Biochemist: What surface does this nanobody cover on the bacterial ribosomal silencing factor RsfS?

Structural biologist: A patch of strands bearing acidic and hydrophobic side chains, plus neighbouring helices and loops. Every structure and binding outcome here is computed, not measured.

Biochemist: The target sequence is MTDKLTLTPLERALQCARFALDKKALDVKVLEIGRISSIADYLVLATGRSDKQAQAIADSVKKGLKKYGKVIDMEGLREGNWIVIDYGDVIVHIFREELRSYYDLDGLWSAAGQVAIPAEYLWEGKEGGGE

The starting nanobody, also numbered sequentially, is QVQLVESGGGLVQAGGSLRLSCAASRRSLLILIMAWFRQAPGKEREFVAKISIPVGDTTYGDSVKGRFTISRDNAEYLVYLQMDSLKPEDTAVYYCAAGRNGRAGDREEDYDYWGQGTQVTVSS

The predicted pose of the binder on its target:
Amino acid sequence: MTDKLTLTPLERALQCARFALDKKALDVKVLEIGRISSIADYLVLATGRSDKQAQAIADSVKKGLKKYGKVIDMEGLREGNWIVIDYGDVIVHIFREELRSYYDLDGLWSAAGQVAIPAEYLWEGKEGGGE
Amino acid sequence: QVQLVESGGGLVQAGGSLRLSCAASRRSLLILIMAWFRQAPGKEREFVAKISIPVGDTTYGDSVKGRFTISRDNAEYLVYLQMDSLKPEDTAVYYCAAGRNGRAGDREEDYDYWGQGTQVTVSS
Repeated sequence: MTDKLTLTPLERALQCARFALDKKALDVKVLEIGRISSIADYLVLATGRSDKQAQAIADSVKKGLKKYGKVIDMEGLREGNWIVIDYGDVIVHIFREELRSYYDLDGLWSAAGQVAIPAEYLWEGKEGGGE
Repeated sequence: QVQLVESGGGLVQAGGSLRLSCAASRRSLLILIMAWFRQAPGKEREFVAKISIPVGDTTYGDSVKGRFTISRDNAEYLVYLQMDSLKPEDTAVYYCAAGRNGRAGDREEDYDYWGQGTQVTVSS
């Protein structure tokens, strides 16, 4: 484990994705947005099957990232429909499954490049064991 | 709740310019699109312009293309409408709107929050 303040933005984004996948998040994407927006360097998108799973995903990300720095802001946790965790250089969006396509961040960021998620992070998604 | 407050309206002669501002009461990363609409007396509310807050892409109504410019200041949670070459037919109440849906377009029902409006009057 690296020092709390030494993660690069890419490393932080991939750790967010890892901890979301640890709670069986669906449709996890890491988007490189720094070239097309000033709001962050990366976005992490993730989906839970229910409001309770979305909340569990958010909690896993927060707990896993705790040693690397503070959350700047968090919105939507209580409802579990669309949760946002702001780390400054990385923003994490967690949707309840029914609402991912409705809010359409995937479409809004269609010009962004995607970062490959290391295969070892896909523990529950191992070969043949998809989402 | 996000509250939107417009400012910068007033009386201007035809050919003149005005700059409208829309301030959001708080920062929210859940707001994806902001827009301006307008309503002249006795008419339906008309789409003027929209901007994607995270990306910055803009779209304009046909009647204002080339004359109006929508822009944003994400650090101050502000959206502007620069109105140049104003005509008497631009006279209306101008409304700021905000939407949580990335597909929000030129329809009123696409938007979740609305300001109270600011009057723009263009004299001939």

What does S28N do in CDR1?

Structural biologist: Predicted binding is much weaker. Binder Ser28 hydrogen-bonds to target Glu75, whereas asparagine only grazes it, and binder Leu29 loses its backbone hydrogen bond to that glutamate. The longer amide probably fits poorly.

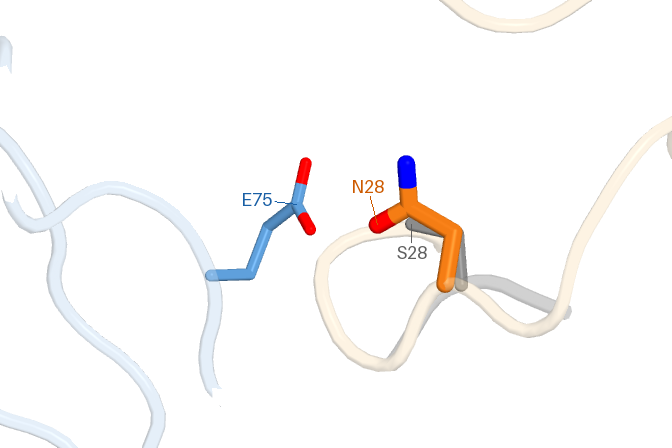
S28N beside target Glu75, with the old side chain gray, the new one orange and target residues blue, as in all close-ups. Only one of the repeated predictions is pictured each time, with dashes for its possible hydrogen bonds; the text follows the consensus of the predictions, so the two can differ.

Biochemist: And S28M with S52K in CDR2?

Structural biologist: That variant scores far below the start. Originally Ser28 bonds to target Glu75 and Ser52 brushes target Leu108. With both enlarged, no reliable pose emerges, so neither can be singled out.

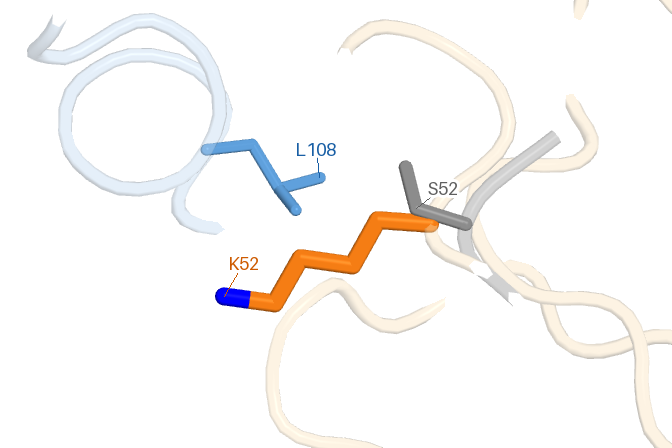
S52K near target Leu108.

Biochemist: What about V55W in CDR2 with R103Q in CDR3?

Structural biologist: They are expected to reduce affinity sharply. Binder Val55 rests against target Trp109, while binder Arg103 forms a salt bridge with target Asp104 and hydrogen-bonds to the backbone of target Ser101 and Tyr102. Added bulk or lost charge could matter, but the new pose is too uncertain to tell.

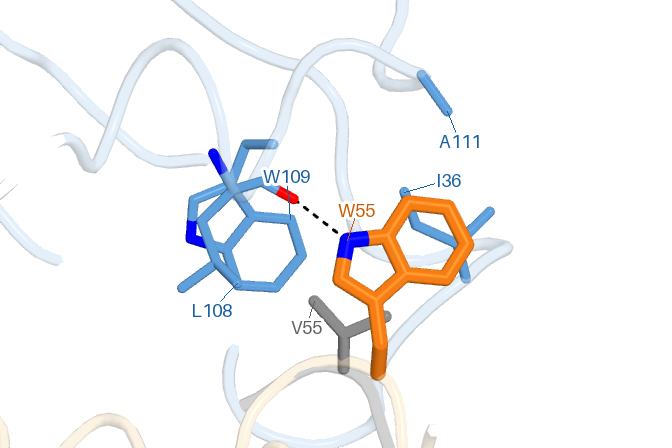
V55W with target Ile36, Leu108, Trp109 and Ala111.

Biochemist: D57T, in CDR2?

Structural biologist: Predicted binding is essentially unchanged. Neither side chain makes lasting contact with the target, and the starting design remains the running best.

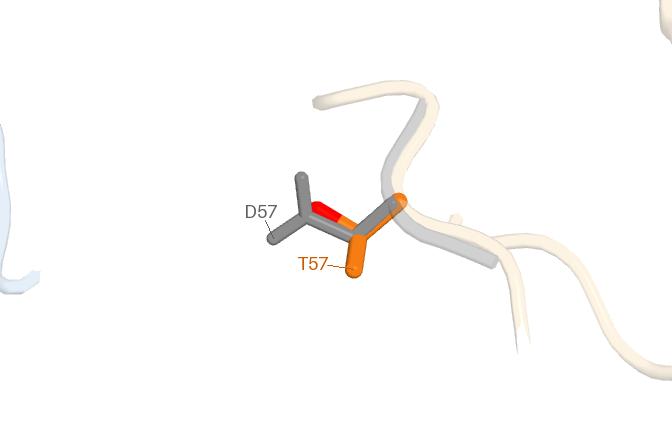
D57T, with no target residue near enough to draw.

Biochemist: How do G102N and R103S fare in CDR3?

Structural biologist: They outperform the start in silico, giving a new running best. Binder Asn102 keeps glycine's backbone hydrogen bond with target Tyr103, adds a hydrogen bond to target Asp104 and nestles against Leu108. Binder Ser103 gives up arginine's contacts. Elsewhere, binder Arg26 pairs with target Asp73, and binder Asn101 settles against target Tyr102. The new amide may outweigh the lost salt bridge, though neither mutation is isolated.

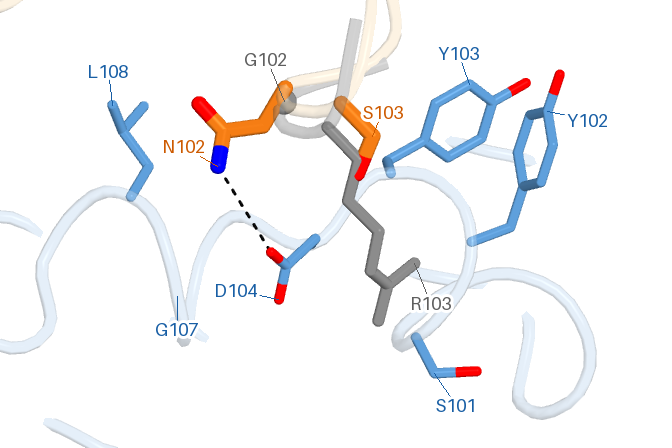
G102N and R103S with target Tyr103, Asp104 and Leu108.

Biochemist: From there, N101F with N102G?

Structural biologist: This is expected to be a much weaker binder. The phenylalanine touches target Tyr102 but loses asparagine's hydrogen bond to its backbone. The glycine only skims target Tyr103, and the pose shifts. Losing these polar anchors together plausibly loosens CDR3.

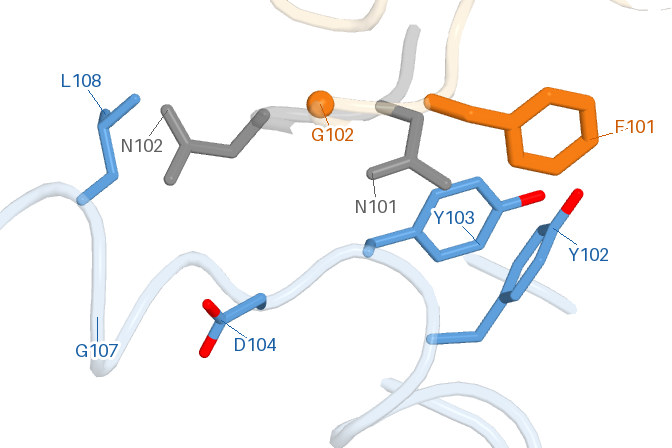
N101F and N102G with target Tyr102, Tyr103 and Asp104.

Biochemist: L29I and L30V, in CDR1?

Structural biologist: The pair scores below the running best. Binder Ile29 retains the backbone bond to target Glu75 and packing with Val84 and Ile91, but no longer touches Asp86. Binder Val30 meets target Glu75 and Trp82 but loses Val84. Branching closer to the backbone may cover these strands less well.

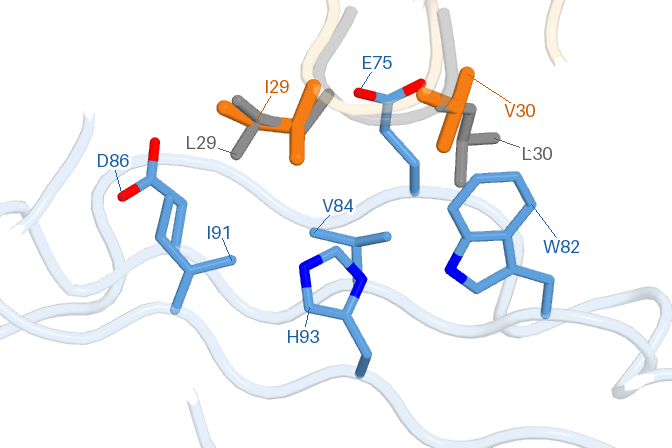
L29I and L30V with target Glu75, Trp82, Val84, Asp86 and Ile91.

Biochemist: What happens with P54R in CDR2?

Structural biologist: Predicted binding is far weaker. Arginine still lies against target Leu108 and Trp109, but the backbone hydrogen bond to target Ser37 disappears. Proline's rigid ring may hold the loop in position for that bond.

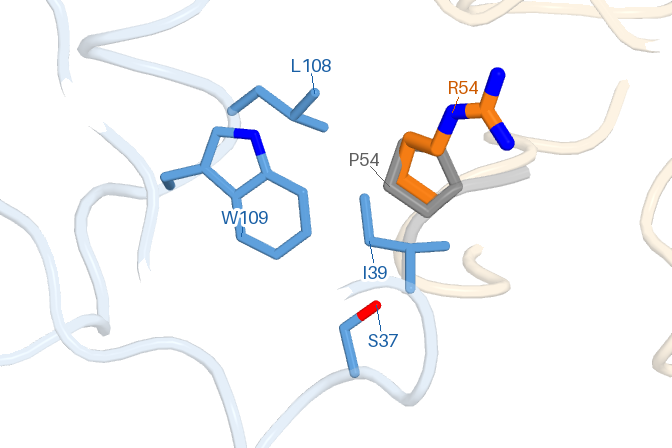
P54R with target Ser37, Leu108 and Trp109.

Biochemist: R100S with N102V, in CDR3?

Structural biologist: They underperform badly in silico. Binder residue 100 trades contact with target Tyr103 for Trp82. Binder Val102 touches target Asp104 and Leu108, but the hydrogen bonds to Tyr103 and Asp104 are gone. Binder Asn101 also loses its bond to target Tyr102, and binder Leu32 leaves target Leu108. Packing apparently cannot replace that polar network.

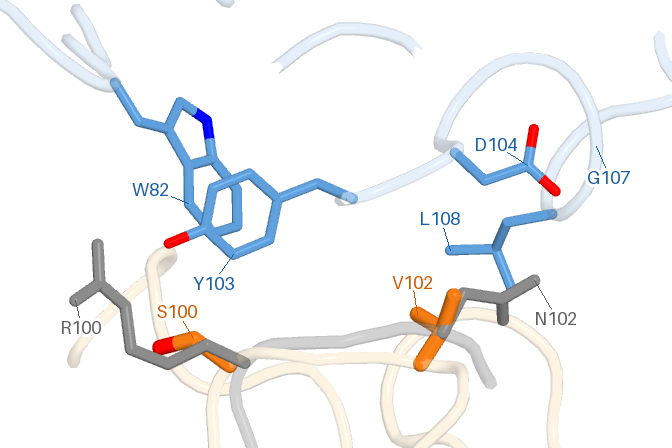
R100S and N102V with target Trp82, Tyr103, Asp104 and Leu108.

Biochemist: And N101S?

Structural biologist: It is expected to enhance affinity, and joins G102N and R103S in the running best. Like asparagine, the binder's serine touches target Tyr102 and hydrogen-bonds to its backbone. Binder Arg26 loses its salt bridge to target Asp73, so the contacts do not explain the gain.

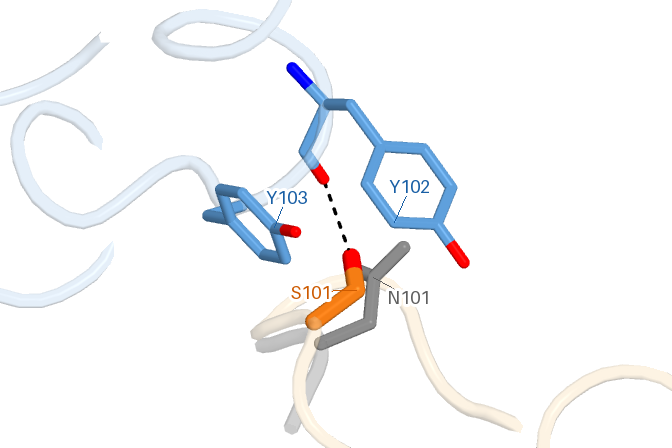
N101S beside target Tyr102 and Tyr103.

Biochemist: How about S28D?

Structural biologist: It scores far below the running best. The binder adopts a different pose, with Asp28 bonding to target Ser37 and touching Ile39 instead of engaging Glu75. Repulsion between the carboxylates is a plausible cause.

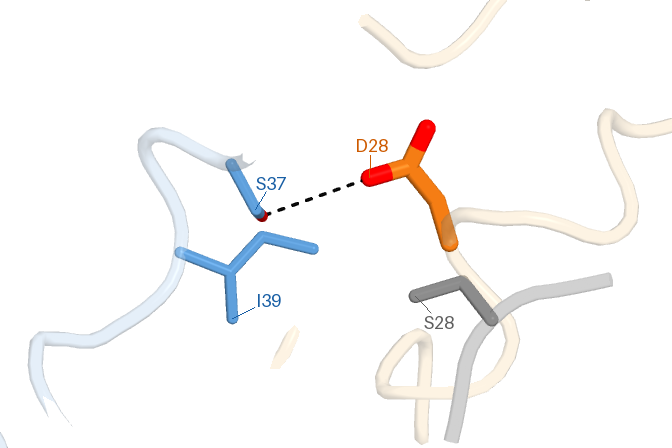
S28D with target Ser37 and Ile39, the old binder overlaid on the new pose.

Biochemist: S28T together with S101A?

Structural biologist: The variant scores about level, so the running best stays. Threonine's hydroxyl can stand in for serine's, and the bond to target Glu75 persists. Binder Ala101 loses the hydrogen bond to target Tyr102 but touches both Tyr102 and Tyr103, while binder Arg100 gains contact with target Trp82. The extra packing may compensate.

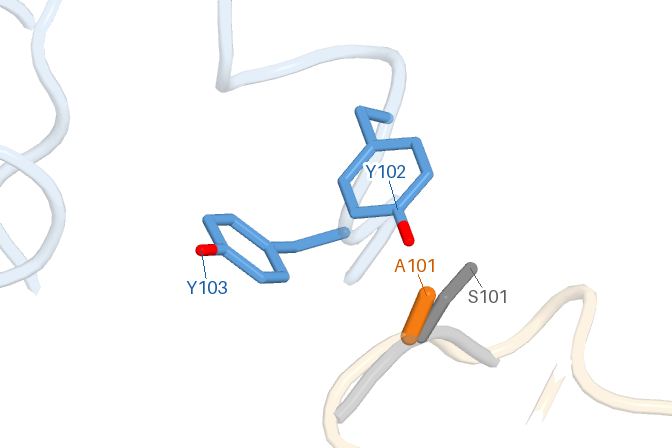
S101A beside target Tyr102 and Tyr103.

Biochemist: What of R27H in CDR1 with P54V?

Structural biologist: A large drop in affinity is expected. Binder Arg27 forms salt bridges with target Asp73 and Asp86; the shorter, mostly neutral histidine merely brushes Glu75, which binder Arg26 now pairs with. Valine retains contact with target Leu108 and Trp109 but, like arginine at 54, loses the Ser37 bond. Either loss could contribute.

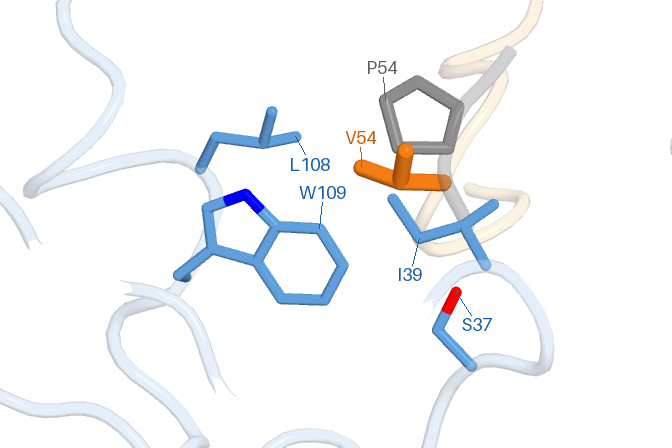
P54V with target Ser37, Leu108 and Trp109.

Biochemist: And R27H with N102Y?

Structural biologist: Predicted binding is weaker. Histidine again forfeits the salt bridges, and binder Arg26 pairs with target Glu75. Binder Tyr102 keeps the backbone bond with target Tyr103 and spreads across Asp104, Gly107 and Leu108, but loses the Asp104 hydrogen bond. The individual effects remain unresolved.

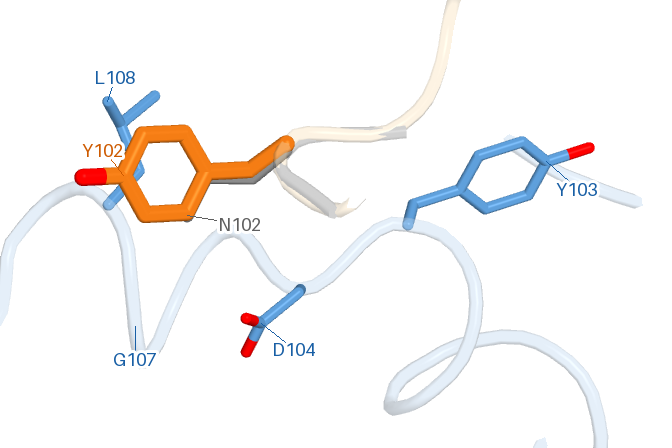
N102Y with target Tyr103, Asp104, Gly107 and Leu108.

Biochemist: What does S28P do?

Structural biologist: It underperforms by a wide margin in silico. Proline has no hydrogen-bond donor for target Glu75 and makes no stable contact. Binder Leu29 leaves target Ile91 and touches Asp73 and Glu75, suggesting a distorted loop.

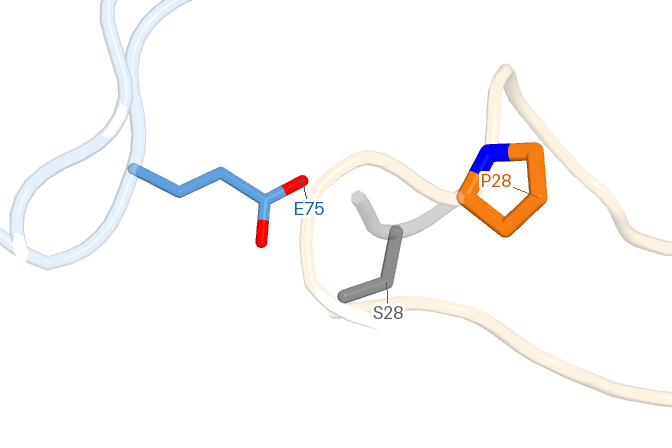
S28P near target Glu75.

Biochemist: And L30R with S103R?

Structural biologist: This is expected to be a stronger binder, and becomes the running best. Binder Arg30 preserves leucine's packing with target Glu75, Trp82 and Val84, adding a salt bridge to Glu75 and a hydrogen bond to Trp82's backbone. Its long stem and charged tip seem suited to this mixed surface. Where binder Ser103 hardly reached target Asp104, the restored arginine forms a salt bridge and also hydrogen-bonds to target Ser101. Binder Ser101 gains contact with target Tyr103. Either mutation, or both, could supply the gain.

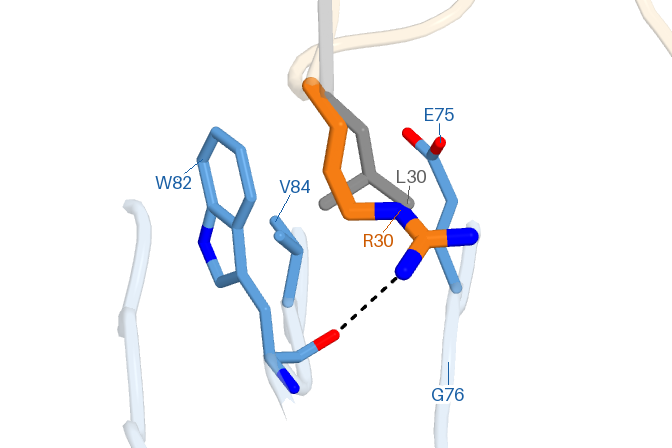
L30R with target Glu75, Trp82 and Val84.

Biochemist: Which design comes out best overall?

Structural biologist: That one, carrying L30R, N101S and G102N, with Arg103 back as it began. Its predicted binding is much stronger than the start's, with a confidently modelled interface.

Its sequence is QVQLVESGGGLVQAGGSLRLSCAASRRSLRILIMAWFRQAPGKEREFVAKISIPVGDTTYGDSVKGRFTISRDNAEYLVYLQMDSLKPEDTAVYYCAAGRSNRAGDREEDYDYWGQGTQVTVSS

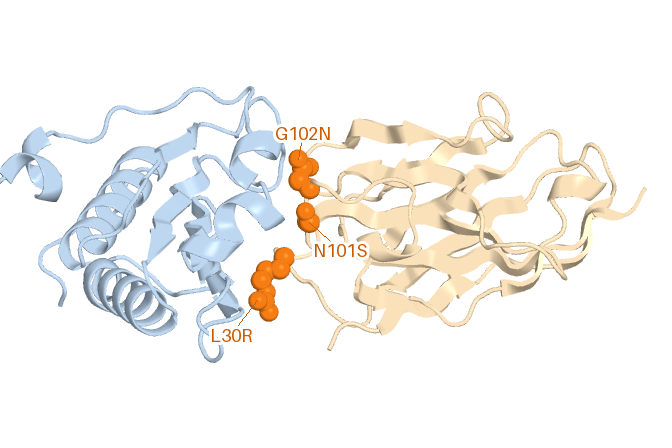
The final complex, target pale blue and binder pale orange, with side chains that differ from the start as orange spheres.

Biochemist: So what does this target want from a binder?

Structural biologist: In CDR1, the predictions favor arginines at 26, 27 and 30 facing target Asp73, Asp86 and Glu75, and a small hydroxyl side chain at 28 for Glu75. Binder Leu29 covers target Val84 and Ile91, while Leu32 covers Trp82, Leu105 and Leu108. In CDR2, they favor Pro54 and Val55 against target Leu108 and Trp109, with the backbone bond to Ser37 intact.

In CDR3, they favor Arg100 against target Tyr103, a small residue such as serine at 101 beside target Tyr102, and Asn102 and Arg103 engaging target Asp104. They disfavor asparagine, aspartate or proline at 28, and replacing Pro54. Less certainly, since these mutations come in pairs, they disfavor histidine at 27, isoleucine and valine at 29 and 30, and trading CDR3's hydrogen bonds for hydrophobic bulk.